Side-chain changes in a minibinder for a flavodoxin family protein

Our target was a flavodoxin family protein from Microbacteriaceae. The site spanned several loops and their neighboring helices and strands, a surface mixing nonpolar, polar and charged side chains.

Here is the target: MRTVIVYESQFGNTRQVADAIAEGARQVSEVRMVNVNDATPERLDSADLVLVGGPTHVHGMSRPETRAQAQRIADADDNLILEPQAPGTGIREWLESGPVLPALVAAFDTRADAAKWLTGSAARHIAKRLRGHGRTMVIEPGSFLAPDNDIDLSEVERARDWGARAARSAIETTGLDYARRTI

And here is the starting binder, a helical protein of 93 residues: DDDEFQKFLDELLRLLVRLNIDFDEEQYEKLKENYGDDEDFRELFRLAEDFENDEDYDKFMDLFEKVLQKIANSEGINSDPVFRALFRFLQIQ

Predicted starting complex, target first:
């Protein structure tokens, strides 16, 4: 089993969630993490499962306008450092480009610590796009709280568990084909 | 329905308190009373539930700014710092 995690991160919290997901999935899978700006066909080649994730910006995936705002926030606050690849493209643009994906996928996001109606969920939109491309979601989308450029240890544990469950579900889905025998 | 909207209104107002916008408990209760039937707040709630495309993003942003401006005006404060604080809170991840 080979899992690739394609992620976008502006301030580092989504990368930390992706790290935890990877740690969990490594219990039963080989895992590679790939920033969305490096997610070429070669980097995804031979993946059995692709997990796609990004930060929630105004009810959905980041947009050029919201990434520009993130840059202004970082410029105004010396305590906030944009990720090196934050100025690049986001998960929205990558999905629109029509990447070649395996049959098995799942989606995750980070969001501010507030009611979901206020923040929205990038993972819901990512999942919608993946289903629209005919992909099979191995687990319900994961959404993880990352307020104030910090992640609570309980959210790290939830992310680790989600990653492990996603990889196990992918193995079970693949194994069903091998379990079919005519005797 | 009306229960879900009242919960939404409560959550929005309590978030503004968390962001150190200068509300006390009396002001909080007054705002709930004033905006419990406000059509802009109800439309904002409806958009948040049915958010699907780029046109919804533009409508949501315009309406959210309008709602924050109403609150700021009724409290005699500048809405720009409120808007900046809220969007900073929503986007730092």
């Amino acid at each position: 089993m080979r899992t690739v995690i394609v992620y976008e991160s502006q301030f580092g919290n989504t990368r930390q969630v992706a790290d935890a997901i990877a740690e969990g999935a490594r219990q039963v899978s080989e895992v590679r993490m790939v920033n969305v700006n490096d997610a070429t066909p070669e980097r995804l080649d031979s993946a059995d499962l692709v997990l796609v994730g990004g930060p929630t910006h105004v009810h959905g995936m980041s947009r050029p306008e919201t990434r520009a705002q993130a840059q202004r926030i970082a410029d105004a606050d010396d305590n906030l450092i944009l990720e090196p690849q934050a100025p690049g493209t986001g998960i929205r643009e990558w999905l629109e480009s029509g990447p070649v994906l395996p049959a098995l996928v799942a989606a995750f996001d980070t969001r501010a610590d507030a009611a979901k109606w206020l923040t929205g969920s990038a993972a819901r939109h990512i999942a919608k796009r993946l289903r629209g491309h005919g992909r099979t979601m191995v687990i319900e989308p994961g959404s993880f709280l990352a307020p104030d450029n910090d992640i609570d240890l309980s959210e790290v544990e939830r992310a680790r568990d989600w990653g492990a469950r996603a990889a196990r579900s992918a193995i079970e889905t693949t194994g069903l084909d091998y379990a079919r025998r005519t005797i | 329905d009306d229960d879900e909207f009242q919960k939404f209104l409560d959550e929005l107002l309590r978030l503004l308190v968390r962001l150190n916008i200068d509300f006390d408990e009396e002001q909080y209760e007054k705002l709930k009373e004033n905006y419990g039937d406000d059509e802009d707040f109800r439309e904002l709630f409806r958009l948040a539930e049915d958010f699907e495309n780029d046109e919804d993003y533009d409508k949501f942003m315009d309406l959210f700014e309008k709602v924050l401006q109403k609150i700021a005006n009724s409290e005699g404060i500048n809405s720009d710092p409120v808007f900046r604080a809220l969007f900073r809170f929503l986007q730092i991840q």

Every structure and outcome here was computed, and none was confirmed by experiment. Each trial changed the best binder so far, which we'll call the parent.

1. We began with p.Glu11Asp, p.Ile92Lys and p.Gln93Asn. Glu11, in helix 1, hydrogen-bonded to target Trp117. In the binder's tail, Ile92 touched target Ile73, Leu80 and Asp148, while Gln93 hydrogen-bonded to target Phe11, Thr56 and Thr110. Together, the changes were predicted to benefit binding, and this became the parent. Asp11 kept its hydrogen bond, Asn93 kept those to Thr56 and Thr110, and Lys92 formed a salt bridge with Asp148. Pairing those charges may have helped, though we can't divide the credit.

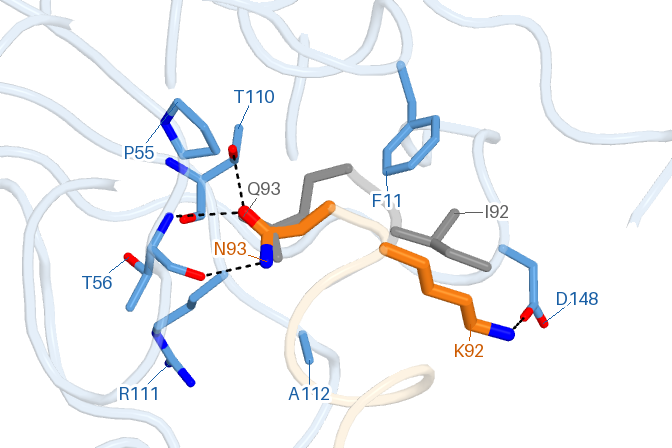
Here are p.Gln93Asn and p.Ile92Lys with target Thr56, Thr110 and Asp148, old side chains in gray, new in orange and target residues in blue. Dashes in these pictures mark polar contacts in a single prediction; only those that persist from model to model count as bonds in the text.

2. Next came p.Lys7Asp and p.Asp11Ile, in helix 1. Lys7 had no lasting target contact, while Asp11 touched target Ala115 and hydrogen-bonded to Trp117. Binding was expected to fall far below the parent's. No reliable placement emerged, but isoleucine's side chain cannot hydrogen-bond, which may have contributed.

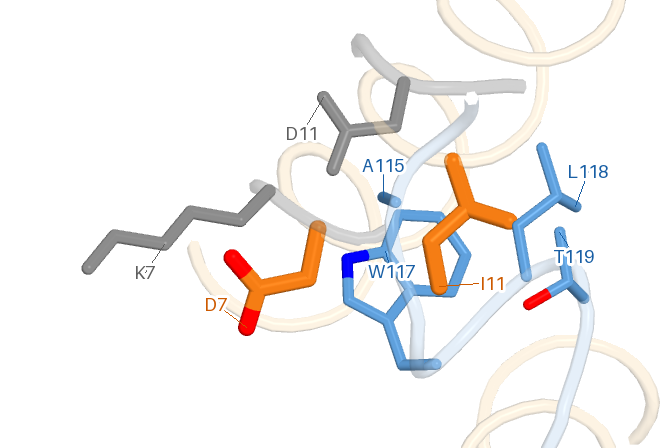
We see p.Asp11Ile and p.Lys7Asp with target Ala115 and Trp117.

3. The changes p.Glu52Val and p.Met61Leu replaced a loop glutamate, salt-bridged to target Arg124 and Lys128, and a helix 4 methionine resting on target Val58. Predicted affinity stood far below the parent's. The complex was uncertain, though removing an acid beside two basic residues was a plausible cost.

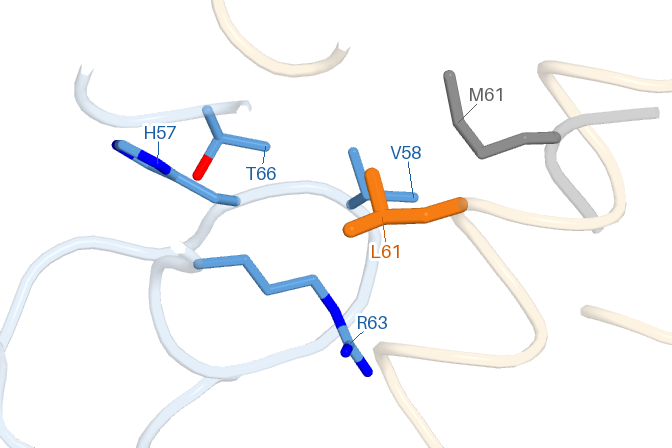
This is p.Met61Leu with target Val58 and Arg63.

4. Consider p.Phe60Gln and p.Phe87Val, in helices 4 and 5. Both rings lay against target Val58, the first also touching His59 and the second Gln69. The pair was predicted to be highly detrimental to binding. There was no dependable structure, but losing both rings probably stripped nonpolar cover from that target loop.

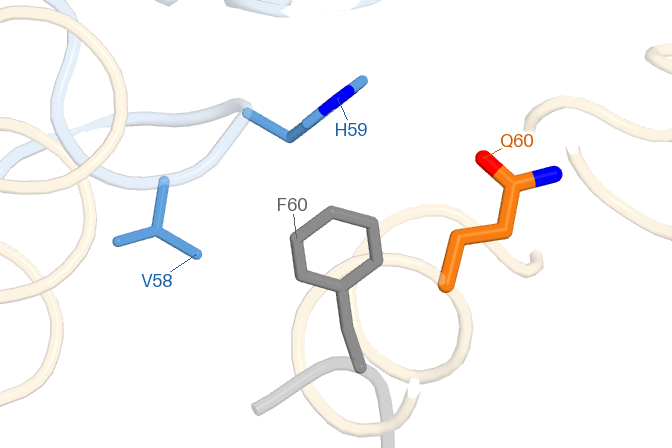
Here is p.Phe60Gln with target Val58 and His59.

5. Then came p.Lys7Glu and p.Leu90Val. Lys7 had no regular partner, and Leu90, in helix 5, touched target Thr119. Binding was expected to decrease sharply relative to the parent. The binder couldn't be placed reliably; perhaps valine was too short, or the charge reversal was unfavorable.

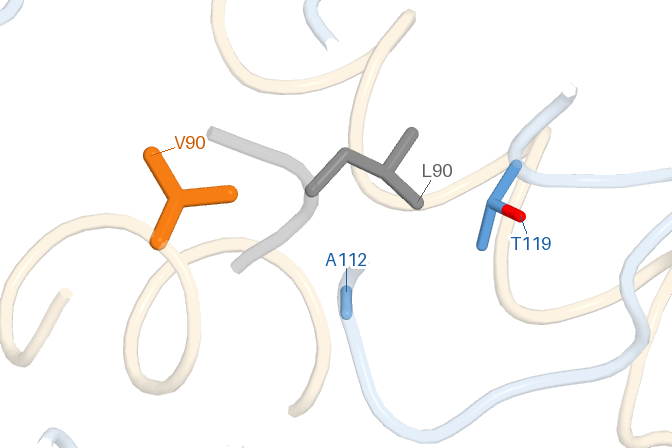
We see p.Leu90Val with target Ala112 and Thr119.

6. This trial combined p.Lys7Val, at that same unengaged position, with p.Lys92Arg, where lysine touched target Leu80 and paired with Asp148. Modelled affinity stood about level with that of the parent, which we kept. Arg92 preserved both contacts, suggesting either positive side chain could serve. Val7 reached target Trp117 without evident benefit.

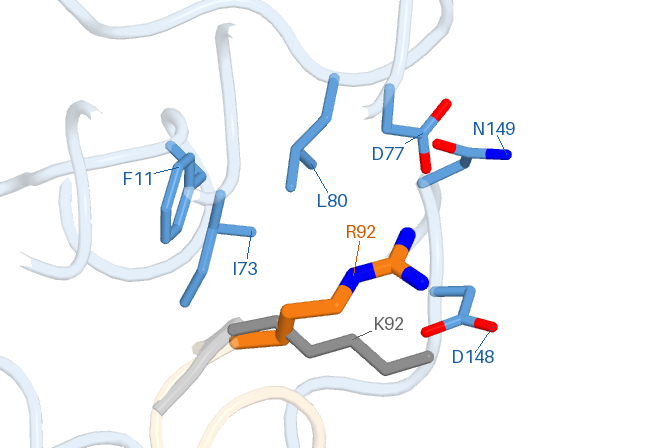
This is p.Lys92Arg with target Leu80 and Asp148.

7. Now take p.Phe8Met and p.Asp54Met. Phe8, in helix 1, leaned on target Trp117, and Asp54, in helix 4, formed salt bridges with target Arg63 and Arg92. The changes were predicted to benefit binding, and both were carried forward. Met8 still met Trp117, while Met54 only grazed target Arg124. Binder Phe51 gained contacts with target Lys116 and Trp117, although binder Glu52 lost its bridge to Lys128. Rearranged packing may have outweighed the lost charge pairs.

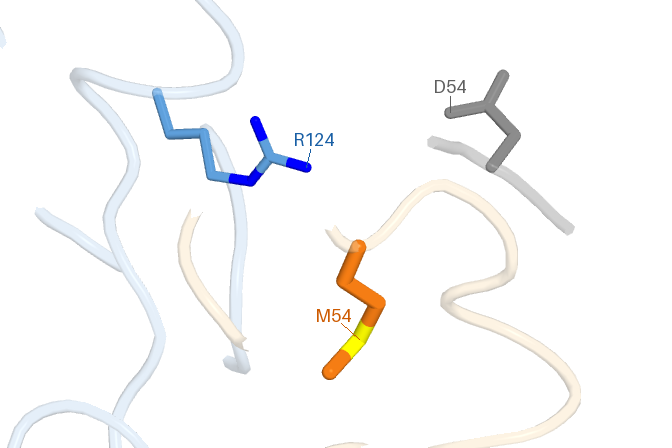
Here is p.Asp54Met with target Arg124.

8. Next were p.Met8Leu, p.Leu12Phe and p.Glu52Asp. Met8 and Leu12 both touched target Trp117, and Glu52 had a backbone hydrogen bond with target Arg124. Binding was expected to drop steeply from the parent's. Yet those contacts survived, and Asp52 gained a salt bridge to target Lys116. Binder Lys92 lost its bridge to Asp148, but the contacts hardly explained so large a drop.

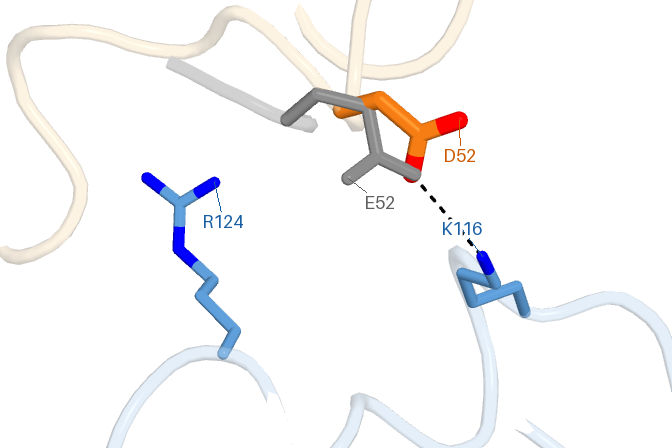
We see p.Glu52Asp with target Lys116 and Arg124.

9. The changes p.Glu52Arg and p.Phe64Leu replaced that same glutamate beside target Arg124 and a helix 4 ring resting on target Leu118. Computed affinity stood far below the parent's. No trustworthy arrangement emerged; repulsion from the target's basic residues and reduced nonpolar packing were both possible causes.

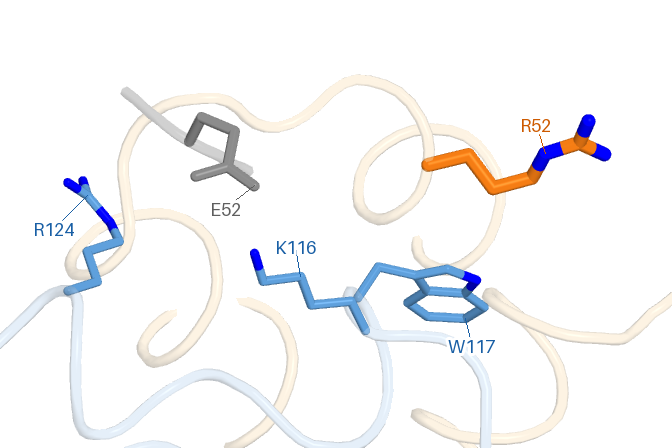
This is p.Glu52Arg with target Lys116 and Arg124.

10. Near the binder's C-terminus came p.Phe89Leu, p.Gln91Met and p.Lys92Gln. Phe89 covered target Ala112 through Ala114, Gln91 touched target His57, Val58 and Thr66, and Lys92 paired with target Asp148. The set was predicted to be very harmful to binding. The geometry was unresolved, and losing the ring, the amide or the charge could each have mattered.

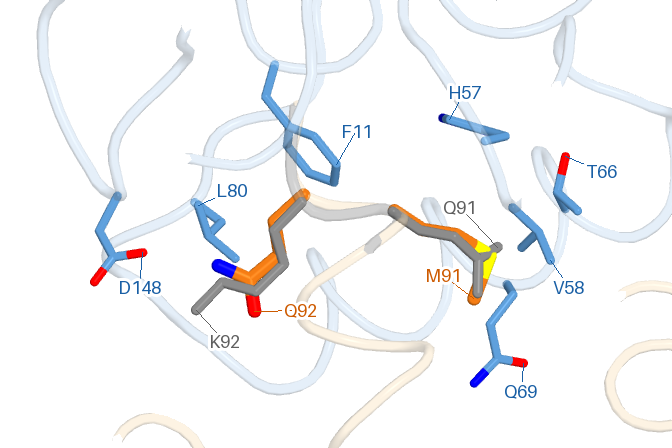
Here are p.Gln91Met and p.Lys92Gln with target His57, Thr66 and Asp148.

11. Consider p.Leu15Ile and p.Phe60Trp. Leu15, in helix 1, touched target Leu118, while Phe60 touched target His59 and Trp117. Binding was expected to decrease relative to the parent. Ile15 met target Ala114 instead, and Trp60 traded Trp117 for target Val58. Both stayed hydrophobic, so shape was the likelier problem.

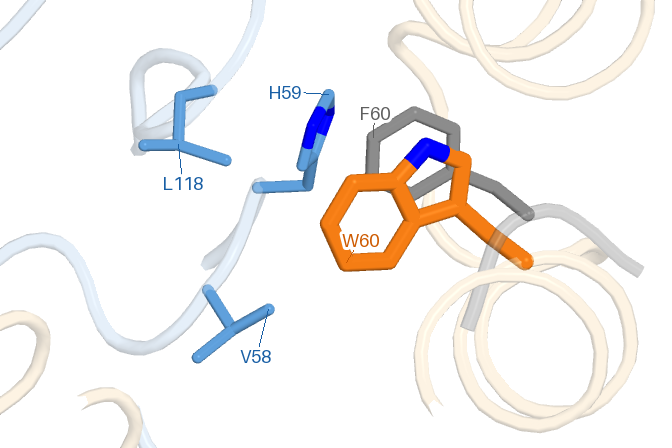
We see p.Phe60Trp with target Val58 and His59.

12. Then came p.Ala48Trp and p.Phe60Met. Ala48, in helix 3, sat against target Trp117, as did Phe60, which also met His59. Predicted affinity stood far below the parent's. The binder sat differently, with Trp48 contacting both target residues and Met60 holding neither. The bulky indole may have forced that shift.

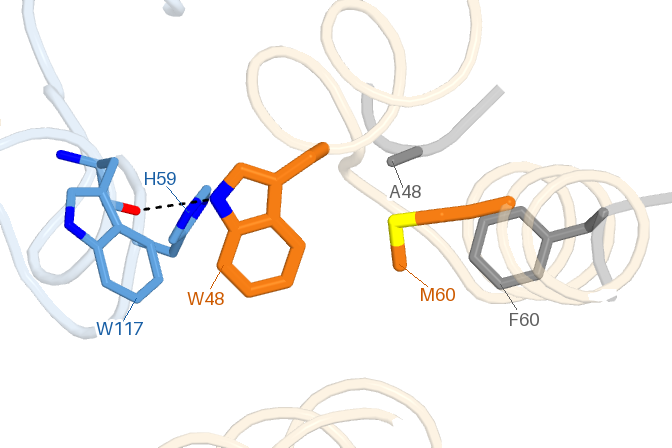
These are p.Ala48Trp and p.Phe60Met with target His59 and Trp117.

13. In helix 1, p.Leu12Phe and p.Leu15Phe replaced leucines touching target Trp117 and Leu118, respectively. The pair was predicted to be detrimental to binding. Both rings kept those partners, but binder Asp11 lost its hydrogen bond to Trp117, and binder Asn93 its packing against target Thr110. Extra bulk perhaps nudged the interface out of alignment.

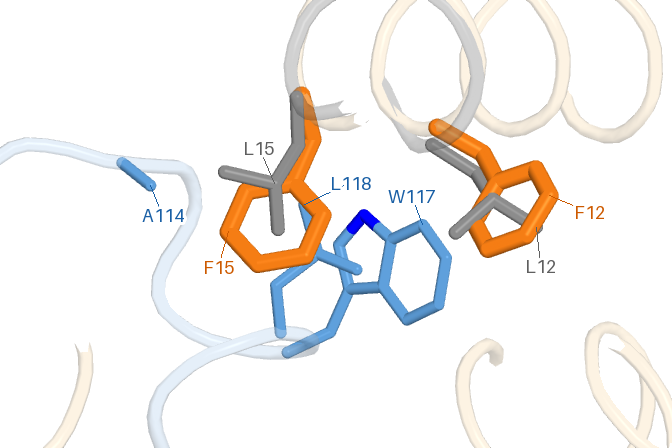
Here are p.Leu15Phe and p.Leu12Phe with target Ala114, Trp117 and Leu118.

14. This trial combined p.Phe5Gln, p.Asp37Asn and p.Tyr57Arg. Only Tyr57, in helix 4, consistently engaged the target, hydrogen-bonding to its Arg124 and touching its His125. Binding was expected to fall sharply from the parent's. Without a reliable complex, we could only suspect repulsion between the arginines, or a binder fold weakened by losing Phe5.

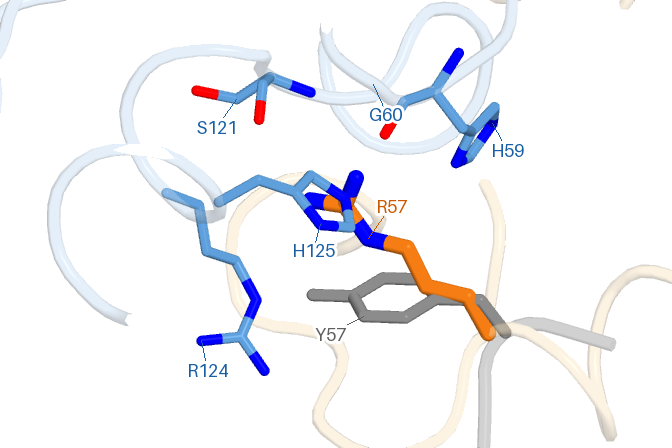
We see p.Tyr57Arg with target Arg124 and His125.

15. Next were p.Arg18Asn, p.Glu52Trp and p.Phe89Ser. Arg18, in helix 1, hydrogen-bonded to the backbone of target Asp113, Phe89 lay along that same loop, and Glu52 adjoined target Arg124. Modelled affinity stood far below the parent's. Placement was uncertain, but asparagine and serine may have been too short to hold the Asp113 loop.

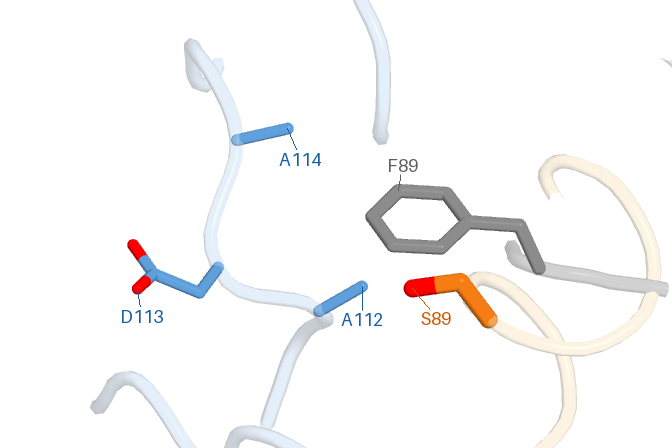
This is p.Phe89Ser with target Ala112, Asp113 and Ala114.

16. Now take p.Met8Ala and p.Phe51Val. Met8 touched target Trp117, and Phe51, in a loop, spread across target Lys116, Trp117, Gly120 and Arg124. The changes were predicted to benefit binding, and this became the parent. Ala8 still touched Trp117, now joined by binder Phe41, while Val51 met target His59. Binder Glu52 regained its bridge to target Lys128, though some helix 1 packing was lost. Smaller side chains may have let the binder settle more favorably.

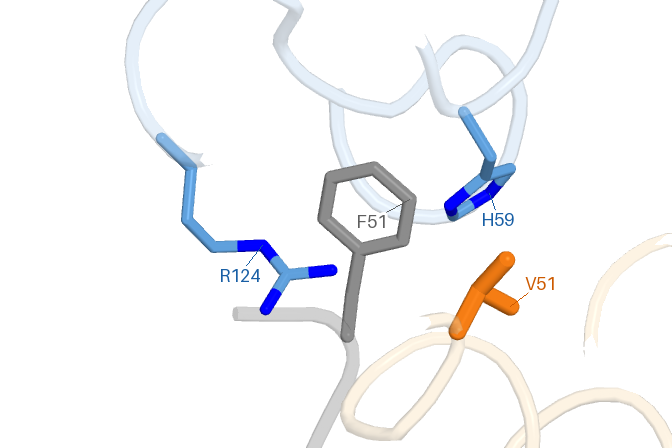
Here is p.Phe51Val with target His59 and Arg124.

17. Then came p.Arg18Lys, p.Tyr57Arg and p.Gln91Asn. Arg18 held the backbone of target Asp113, Tyr57 now rested on target Val58, and Gln91 touched target Thr66. Binding was expected to decrease greatly relative to the parent. No dependable structure emerged; a charge against nonpolar Val58, or shorter reach at the other positions, might have been responsible.

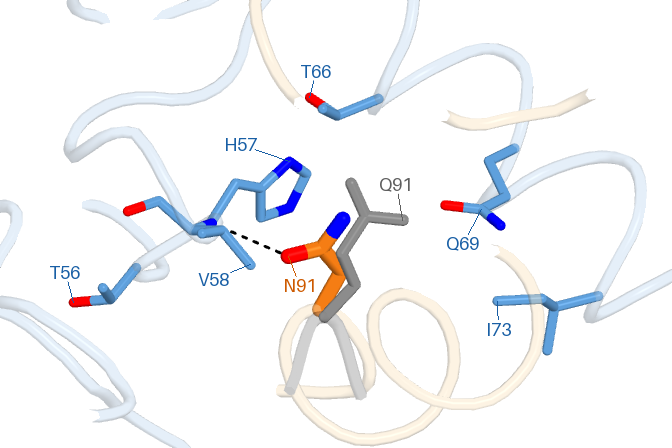
We see p.Gln91Asn with target His57, Thr66 and Gln69.

The best design came from trial 16, with predicted binding far better than at the start. Relative to that start, it carried p.Phe8Ala, p.Glu11Asp, p.Phe51Val, p.Asp54Met, p.Ile92Lys and p.Gln93Asn.

Here is its sequence: DDDEFQKALDDLLRLLVRLNIDFDEEQYEKLKENYGDDEDFRELFRLAEDVENMEDYDKFMDLFEKVLQKIANSEGINSDPVFRALFRFLQKN

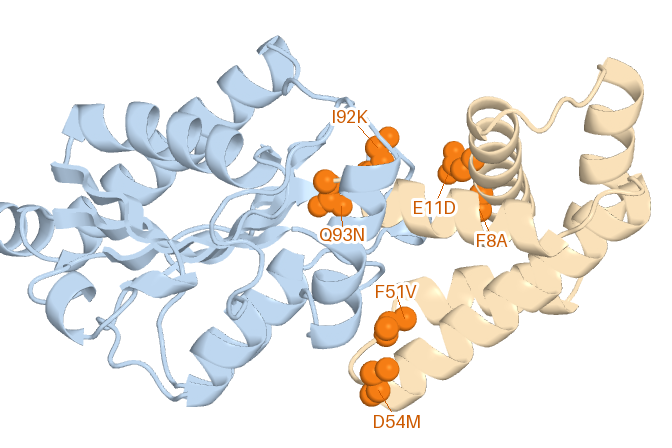
The whole final complex shows the target in pale blue, the binder in pale orange and side chains differing from the start as orange spheres.

So what did this target want? Changes always came in groups, so each preference is an inference. The predictions favored a nonpolar cradle for target Trp117, built from binder Ala8, Phe41, Leu44, Phe45 and Ala48, with Asp11 supplying a hydrogen bond and Phe64 covering target Leu118. They favored nonpolar or aromatic cover for target Val58 and His59, from binder Val51, Tyr57, Phe60, Phe87 and Leu90, and the binder's long Arg18 and aromatic Phe89 at the target's Asp113 loop.

Among polar binder residues, they favored glutamate at 52 facing target Arg124 and Lys128, a positive charge at 92 near target Asp77 or Asp148, and an amide at 93 for target Thr56 and Thr110. They disfavored combinations that enlarged binder positions 12, 15 or 48, put arginine at 57, or replaced Glu52, Phe60 or Phe89.